# Designing a minibinder against an HPt domain-containing protein

The target is an HPt domain-containing protein from an unclassified Streptomyces.

Target sequence: MSASALLELDRQLDSEDAAAVLAAAWDIFGMATKLAHSITFDEGSDELQAMIASQQCSEGQDRLPLPETSRPVTAPPPGPGAAGLAPYVRLLEHVSDALTRLSAGEVADEASARALVEVGELASGAARALSFVRGQ

Starting binder sequence: SGIATAILSAIADYVAVVRQLKKEGMSAKDLQKLIKNLWKGVKAVIKKNPELTYDETLKVVNTIGKNFFEVVYEN

The two are predicted to dock like this:
């Protein structure tokens, strides 16, 4: 999967269509789960942080509704070093920001808003863990 | 899948001991060492068993990751 696919997911997180934002977040969590899982086995990784990132992305995906339209999620291999993970860290931070925005908007009730905030916290926690995997 | 079940059972037993040691006051630093040792052993078993599927190894990794998070970051 090319950098353009990451840019498209990133752009979808800014959509005014809540269903599109939720579908993008679901796809990103799935992709990031696979990425974090694969780098858990890489030499030089902080394995604790990688495992945390994998679990938090997996849980975030599980808490979101299954989208009716999602694309196959295949993470491109990251580039070398901490810099290679930066696009994924930023994408997860954007997920957190997008879900927080939805929670403050047209969400029908407080329980739904709180659920979105909690999933955003999983994205933020995953981004933090992922940022430490390769020496930050 | 029988191998995956055995791994998950061993993780559950080990984590139960780790949680008891946490209740008894073991430091977060020492608890982290115990979970890193668990992962070291589990990683070796995964590498020796290529028939384990992606979903099986993901479940193992995420189970350990959840316990790391709870033991280290939750009071």
């Amino acid at each position: 999967m090319s950098a353009s696919a990451l840019l498209e997911l990133d752009r979808q997180l800014d959509s005014e269509d809540a269903a599109a934002v939720l579908a993008a977040a679901w796809d990103i969590f799935g992709m990031a789960t696979k990425l974090a899982h694969s780098i858990t086995f890489d030499e030089g990784s902080d394995e604790l942080q990688a495992m945390i990132a994998s679990q938090q992305c997996s849980e975030g995906q599980d808490r979101l509704p299954l989208p009716e339209t999602s694309r196959p999620v295949t993470a491109p291999p990251p580039g070398p070093g901490a810099a290679g993970l930066a696009p994924y860290v930023r994408l997860l931070e954007h997920v957190s920001d997008a879900l927080t925005r939805l929670s403050a908007g047209e969400v029908a009730d407080e329980a739904s808003a709180r659920a979105l905030v909690e999933v955003g916290e999983l994205a933020s926690g995953a981004a933090r863990a992922l940022s430490f995997v390769r020496g930050q | 899948s029988g191998i995956a079940t055995a791994i998950l059972s061993a993780i559950a037993d080990y984590v139960a001991v780790v949680r008891q040691l946490k209740k008894e006051g073991m430091s977060a630093k020492d608890l982290q060492k115990l979970i890193k040792n668990l992962w070291k052993g589990v990683k070796a078993v995964i590498k020796k068993n290529p028939e384990l599927t992606y979903d099986e190894t993901l479940k193992v990794v995420n189970t350990i990751g959840k316990n790391f998070f709870e033991v280290v970051y939750e009071n």

All structures and outcomes here are computed predictions, and none has been tested by experiment.

1. Is binding gained or reduced with aspartate in place of Gly65 and leucine in place of Phe69? On the binder's third helix, Gly65 grazes target Met51, Ile52 and Gln55, while Phe69 rests on Ile52. Predicted binding is greatly reduced, with no reliable placement on the target, so the starting design remains the current lead. Aspartate may crowd a charge against nonpolar side chains, though either substitution could be responsible.

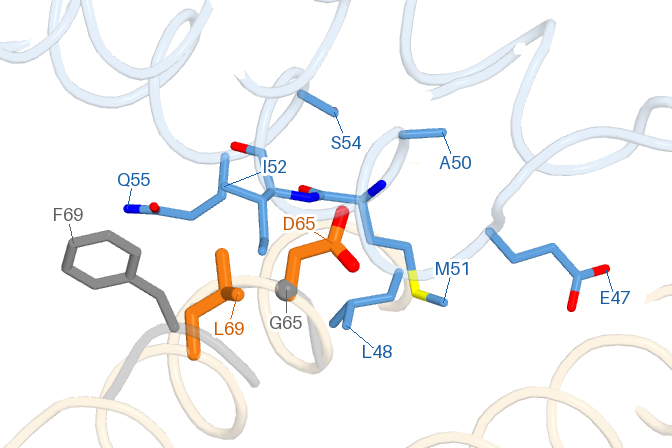
Aspartate in place of Gly65 and leucine in place of Phe69, overlaid on the earlier pose near target Met51, Ile52 and Gln55, with old side chains gray, new ones orange and target residues blue. Dashes in these pictures mark polar contacts in a single prediction; a bond that most other predictions lack is treated as absent in the text.

2. Does glutamate in place of Val45, a second-helix residue with no lasting target contact, make the association less stable? Yes, it is predicted to become less stable. Glutamate finds no steady partner on the target either, so the cost may lie in the binder's own packing.

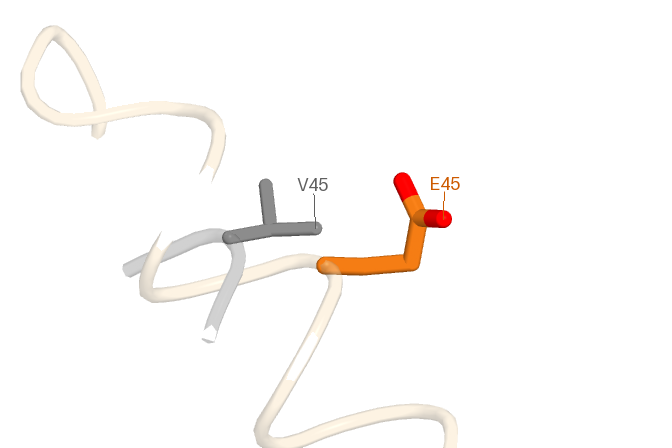
Glutamate in place of Val45, with no target residue close enough to draw.

3. Binder Thr57 brushes target His37. Is a mutant with histidine in its place worth synthesizing for tighter binding? No, it is predicted to bind far worse. No dependable bound arrangement emerges, perhaps because a rigid ring fits poorly beside His37.

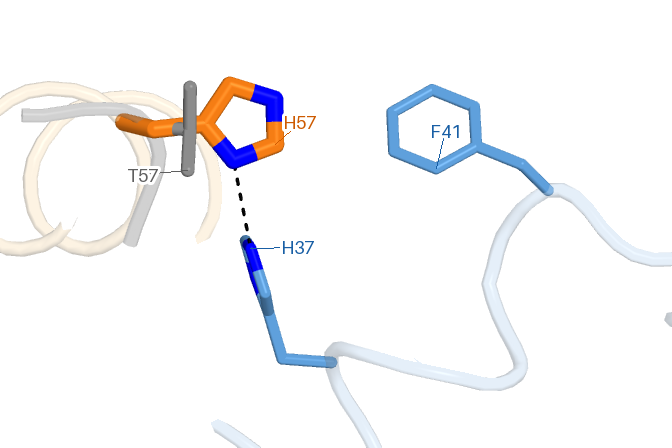
Histidine in place of Thr57, near target His37 and Phe41.

4. Does arginine in place of that same Thr57 leave binding better or worse than the current lead's? Worse, by prediction. Arginine still only skims target His37, although binder Lys43 gains packing against target Glu47. With histidine also losing, the position seems to prefer a small side chain.

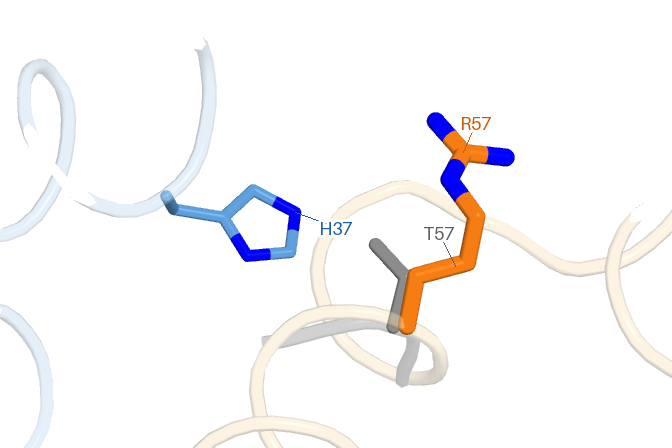
Arginine in place of Thr57, beside target His37.

5. Binder Tyr54 lies against target His37. Does phenylalanine in its place damage the interface? Yes, predicted binding suffers badly, and the binder's placement becomes uncertain. Only a hydroxyl is removed, which suggests that this polar tip matters, though the contacts do not show why.

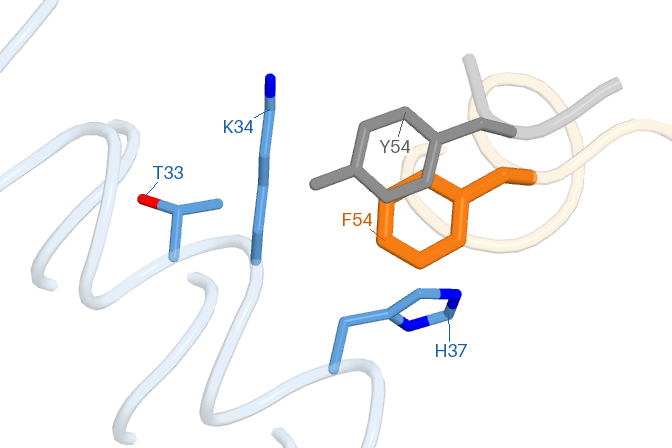
Phenylalanine in place of Tyr54, near target Thr33, Lys34 and His37.

6. Binder Trp39 presses against target Thr40, Phe41, Glu47 and Met51, and hydrogen-bonds to Glu47. Does asparagine in its place bring stronger binding? No, computed binding weakens sharply, leaving no credible complex. A small amide probably cannot cover the surface that tryptophan's broad ring spans.

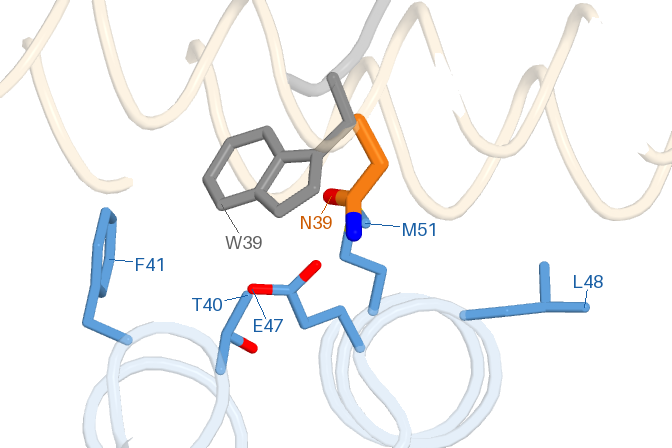
Asparagine in place of Trp39, overlaid on the earlier pose near target Thr40, Phe41, Glu47 and Met51.

7. Is binding gained or reduced with glutamine in place of Tyr54 and serine in place of Leu58? Both original residues contact target His37, and Leu58 also meets target Thr33. Predicted binding is much reduced, and the mutant has no settled position. The pair probably strips away packing around His37, but their separate effects are unknown.

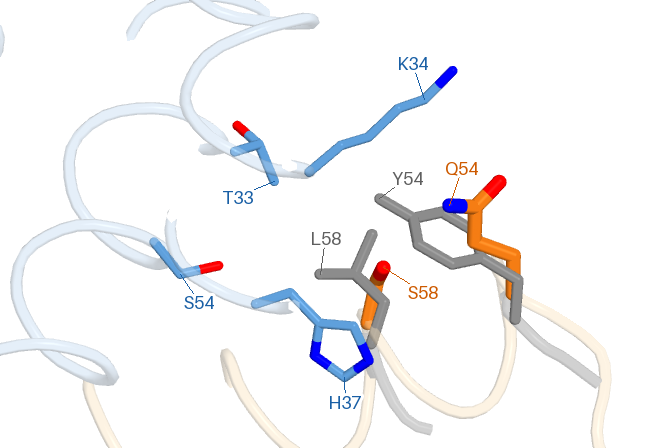
Glutamine in place of Tyr54 and serine in place of Leu58, near target Thr33 and His37.

8. Does isoleucine in place of Val71, a third-helix residue with no lasting target contact, make the association less stable? No, the modelled association becomes more stable, and this mutant becomes the current lead. Isoleucine makes no steady target contact either; its extra carbon may improve packing within the binder.

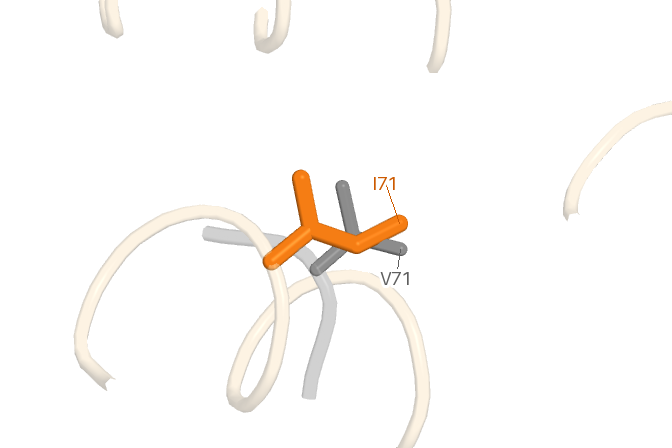
Isoleucine in place of Val71, with no target residue close enough to draw.

9. In the current lead, Thr57 hydrogen-bonds to target His37, while binder Lys59 has no regular target partner. Is a mutant with lysine in place of Thr57 and glutamate in place of Lys59 worth making? No, it is expected to bind far worse, and it cannot be placed reliably. Losing threonine's compact fit would agree with the earlier substitutions there, although glutamate may contribute.

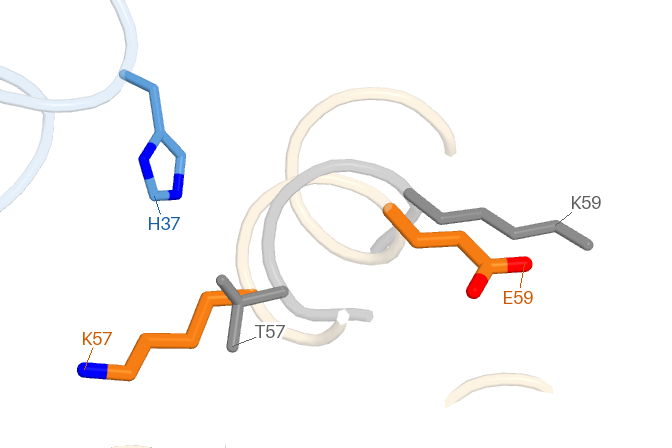
Lysine in place of Thr57 and glutamate in place of Lys59, with target His37.

10. Binder Val61 nestles among target His37, Thr40, Phe41 and Met51. Does glutamate in its place leave binding better or worse? Far worse, as computed. Glutamate hydrogen-bonds to His37 and still meets Met51, but loses Thr40 and Phe41. Binder Trp39 also loses its packing with Thr40, binder Ile64 its packing with Met51, and binder Thr57 its bond to His37. A charge in this largely nonpolar patch probably unsettles its neighbors.

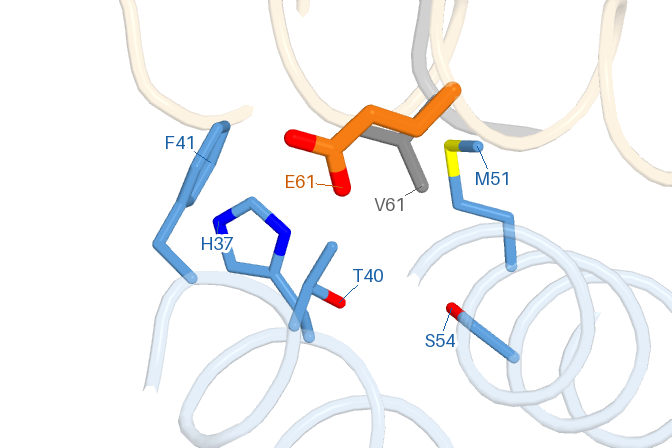
Glutamate in place of Val61, among target His37, Thr40, Phe41 and Met51.

11. Do histidine in place of Asn62 and lysine in place of Phe69 damage the interface? Asn62 hydrogen-bonds to target Ser54 and the Gln55 backbone, while Phe69 leans on target Ile52. No, predicted binding benefits, and both enter the current lead. His62 bonds to Ser54's side chain and backbone and lies against Ser54 and Gln55. Lys69 keeps Ile52 and reaches target Gln56. This wider reach may outweigh the loss of binder Thr57's bond to target His37 and binder Leu58's contact with target Thr33, but neither substitution can be credited alone.

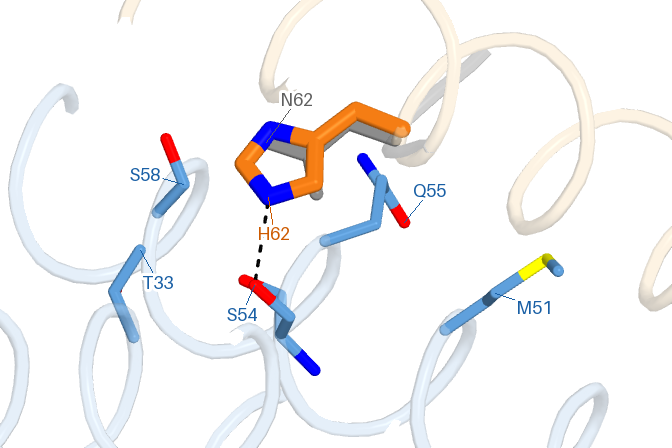
Histidine in place of Asn62, near target Ser54, Gln55 and Ser58.

12. Does phenylalanine in place of Ile35, which meets target Leu48 from the binder's second helix, bring stronger binding? Yes, stronger binding is predicted, and the substitution is kept. Phenylalanine retains the Leu48 contact, and binder Val61 picks up target Thr40. The larger ring may cover the nonpolar leucine more fully.

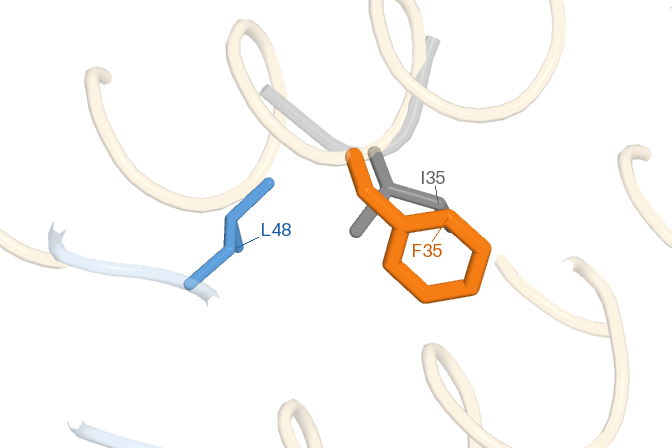
Phenylalanine in place of Ile35, beside target Leu48.

13. Is binding gained or reduced with isoleucine in place of Val61 and asparagine in place of His62? Val61 touches target His37, Thr40, Phe41 and Met51, and His62 engages target Ser54 and Gln55. A gain is predicted, and both are carried forward. Ile61 keeps valine's partners except Phe41, while Asn62 bonds to Ser54 and the Gln55 backbone. Binder Thr57 recovers its bond to His37, and binder Leu58 its contact with target Thr33, so the pair may seat the helix better.

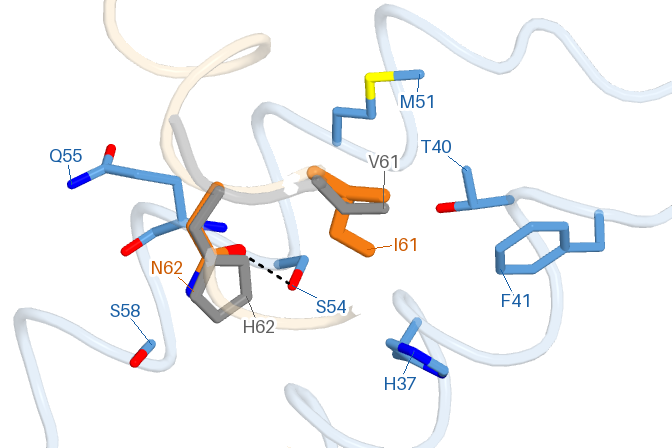
Isoleucine in place of Val61 and asparagine in place of His62, near target His37, Met51, Ser54 and Gln55.

14. Do valine in place of Ile61 and arginine in place of Lys69 make the association less stable? Ile61 contacts target His37, Thr40 and Met51, and Lys69 contacts target Ile52 and Gln56. Yes, modelled stability falls, so the current lead stands. Those contacts persist, valine adds target Phe41, and arginine adds a hydrogen bond to target Gln55 and a salt bridge to target Glu59. Binder Asn62 also bonds to target Ser58. The contacts do not explain the decline, though exposed polar bonds often yield little because they compete with water.

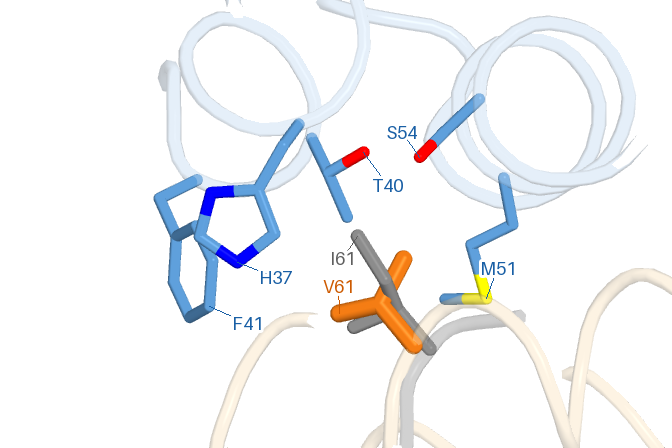
Valine in place of Ile61, among target His37, Thr40, Phe41 and Met51.

15. Is a mutant with leucine in place of Gln32 and glutamine in place of Lys36 worth synthesizing for tighter binding? Gln32 grazes target Leu48, and Lys36 rests against it. Probably not; predicted binding looks unchanged, and neither is kept. Both new side chains only brush Leu48, suggesting that these positions are peripheral.

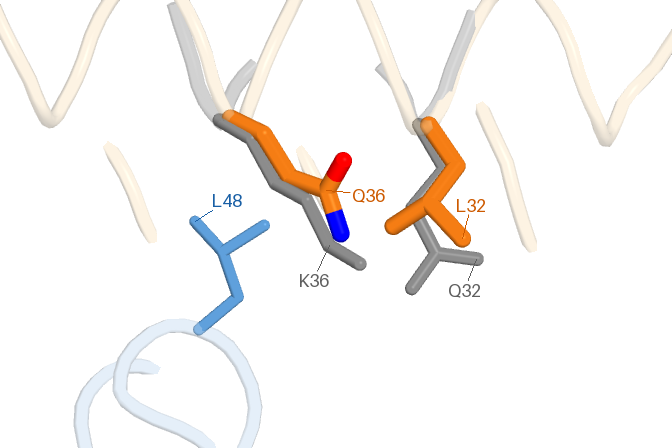
Leucine in place of Gln32 and glutamine in place of Lys36, near target Leu48.

16. Do tyrosine in place of Phe35 and tryptophan in place of Phe68 leave binding better or worse? Both phenylalanines sit against target Leu48, and Phe68 also meets target Ile52. Predicted binding is far worse, with no trustworthy bound structure. Added bulk and polarity may not suit this nonpolar patch, though either substitution could dominate.

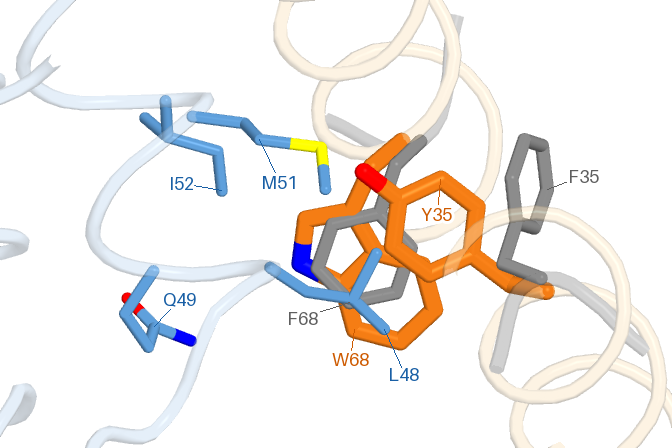
Tyrosine in place of Phe35 and tryptophan in place of Phe68, overlaid on the earlier pose near target Leu48 and Ile52.

The best design overall is mutant 13, predicted to bind far better than the start. It carries phenylalanine in place of Ile35, isoleucine in place of Val61, lysine in place of Phe69 and isoleucine in place of Val71.

Final binder sequence: SGIATAILSAIADYVAVVRQLKKEGMSAKDLQKLFKNLWKGVKAVIKKNPELTYDETLKVINTIGKNFKEIVYEN

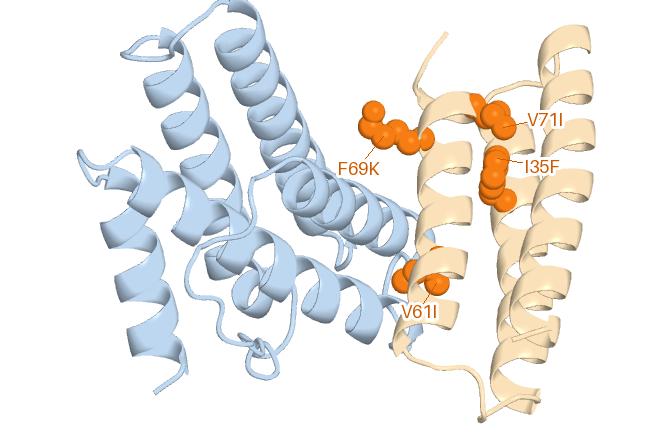
The whole final complex, with the target pale blue, the binder pale orange and side chains that differ from the start as orange spheres.

The predictions favor a nonpolar center: binder Trp39 and Ile61 around target Thr40 and Met51, and binder Phe35 and Phe68 against target Leu48. Around target His37, they favor the binder's Tyr54 with its hydroxyl, a small Thr57 and a nonpolar Leu58. Polar links complete the modelled interface, from binder Lys43, Asn62 and Tyr73 to target Glu47, Ser54 and Gln49 respectively, while the binder's long Lys69 spans target Ile52 and Gln56.

On the binder, the predictions argue against shrinking Trp39, enlarging Thr57, or putting glutamate at position 45 or 61. Paired substitutions also cast doubt on aspartate at 65 and larger rings at 35 and 68. Overall, they appear to favor a close fit over extra polar bonds, and even a residue off the interface, such as binder Ile71, can help.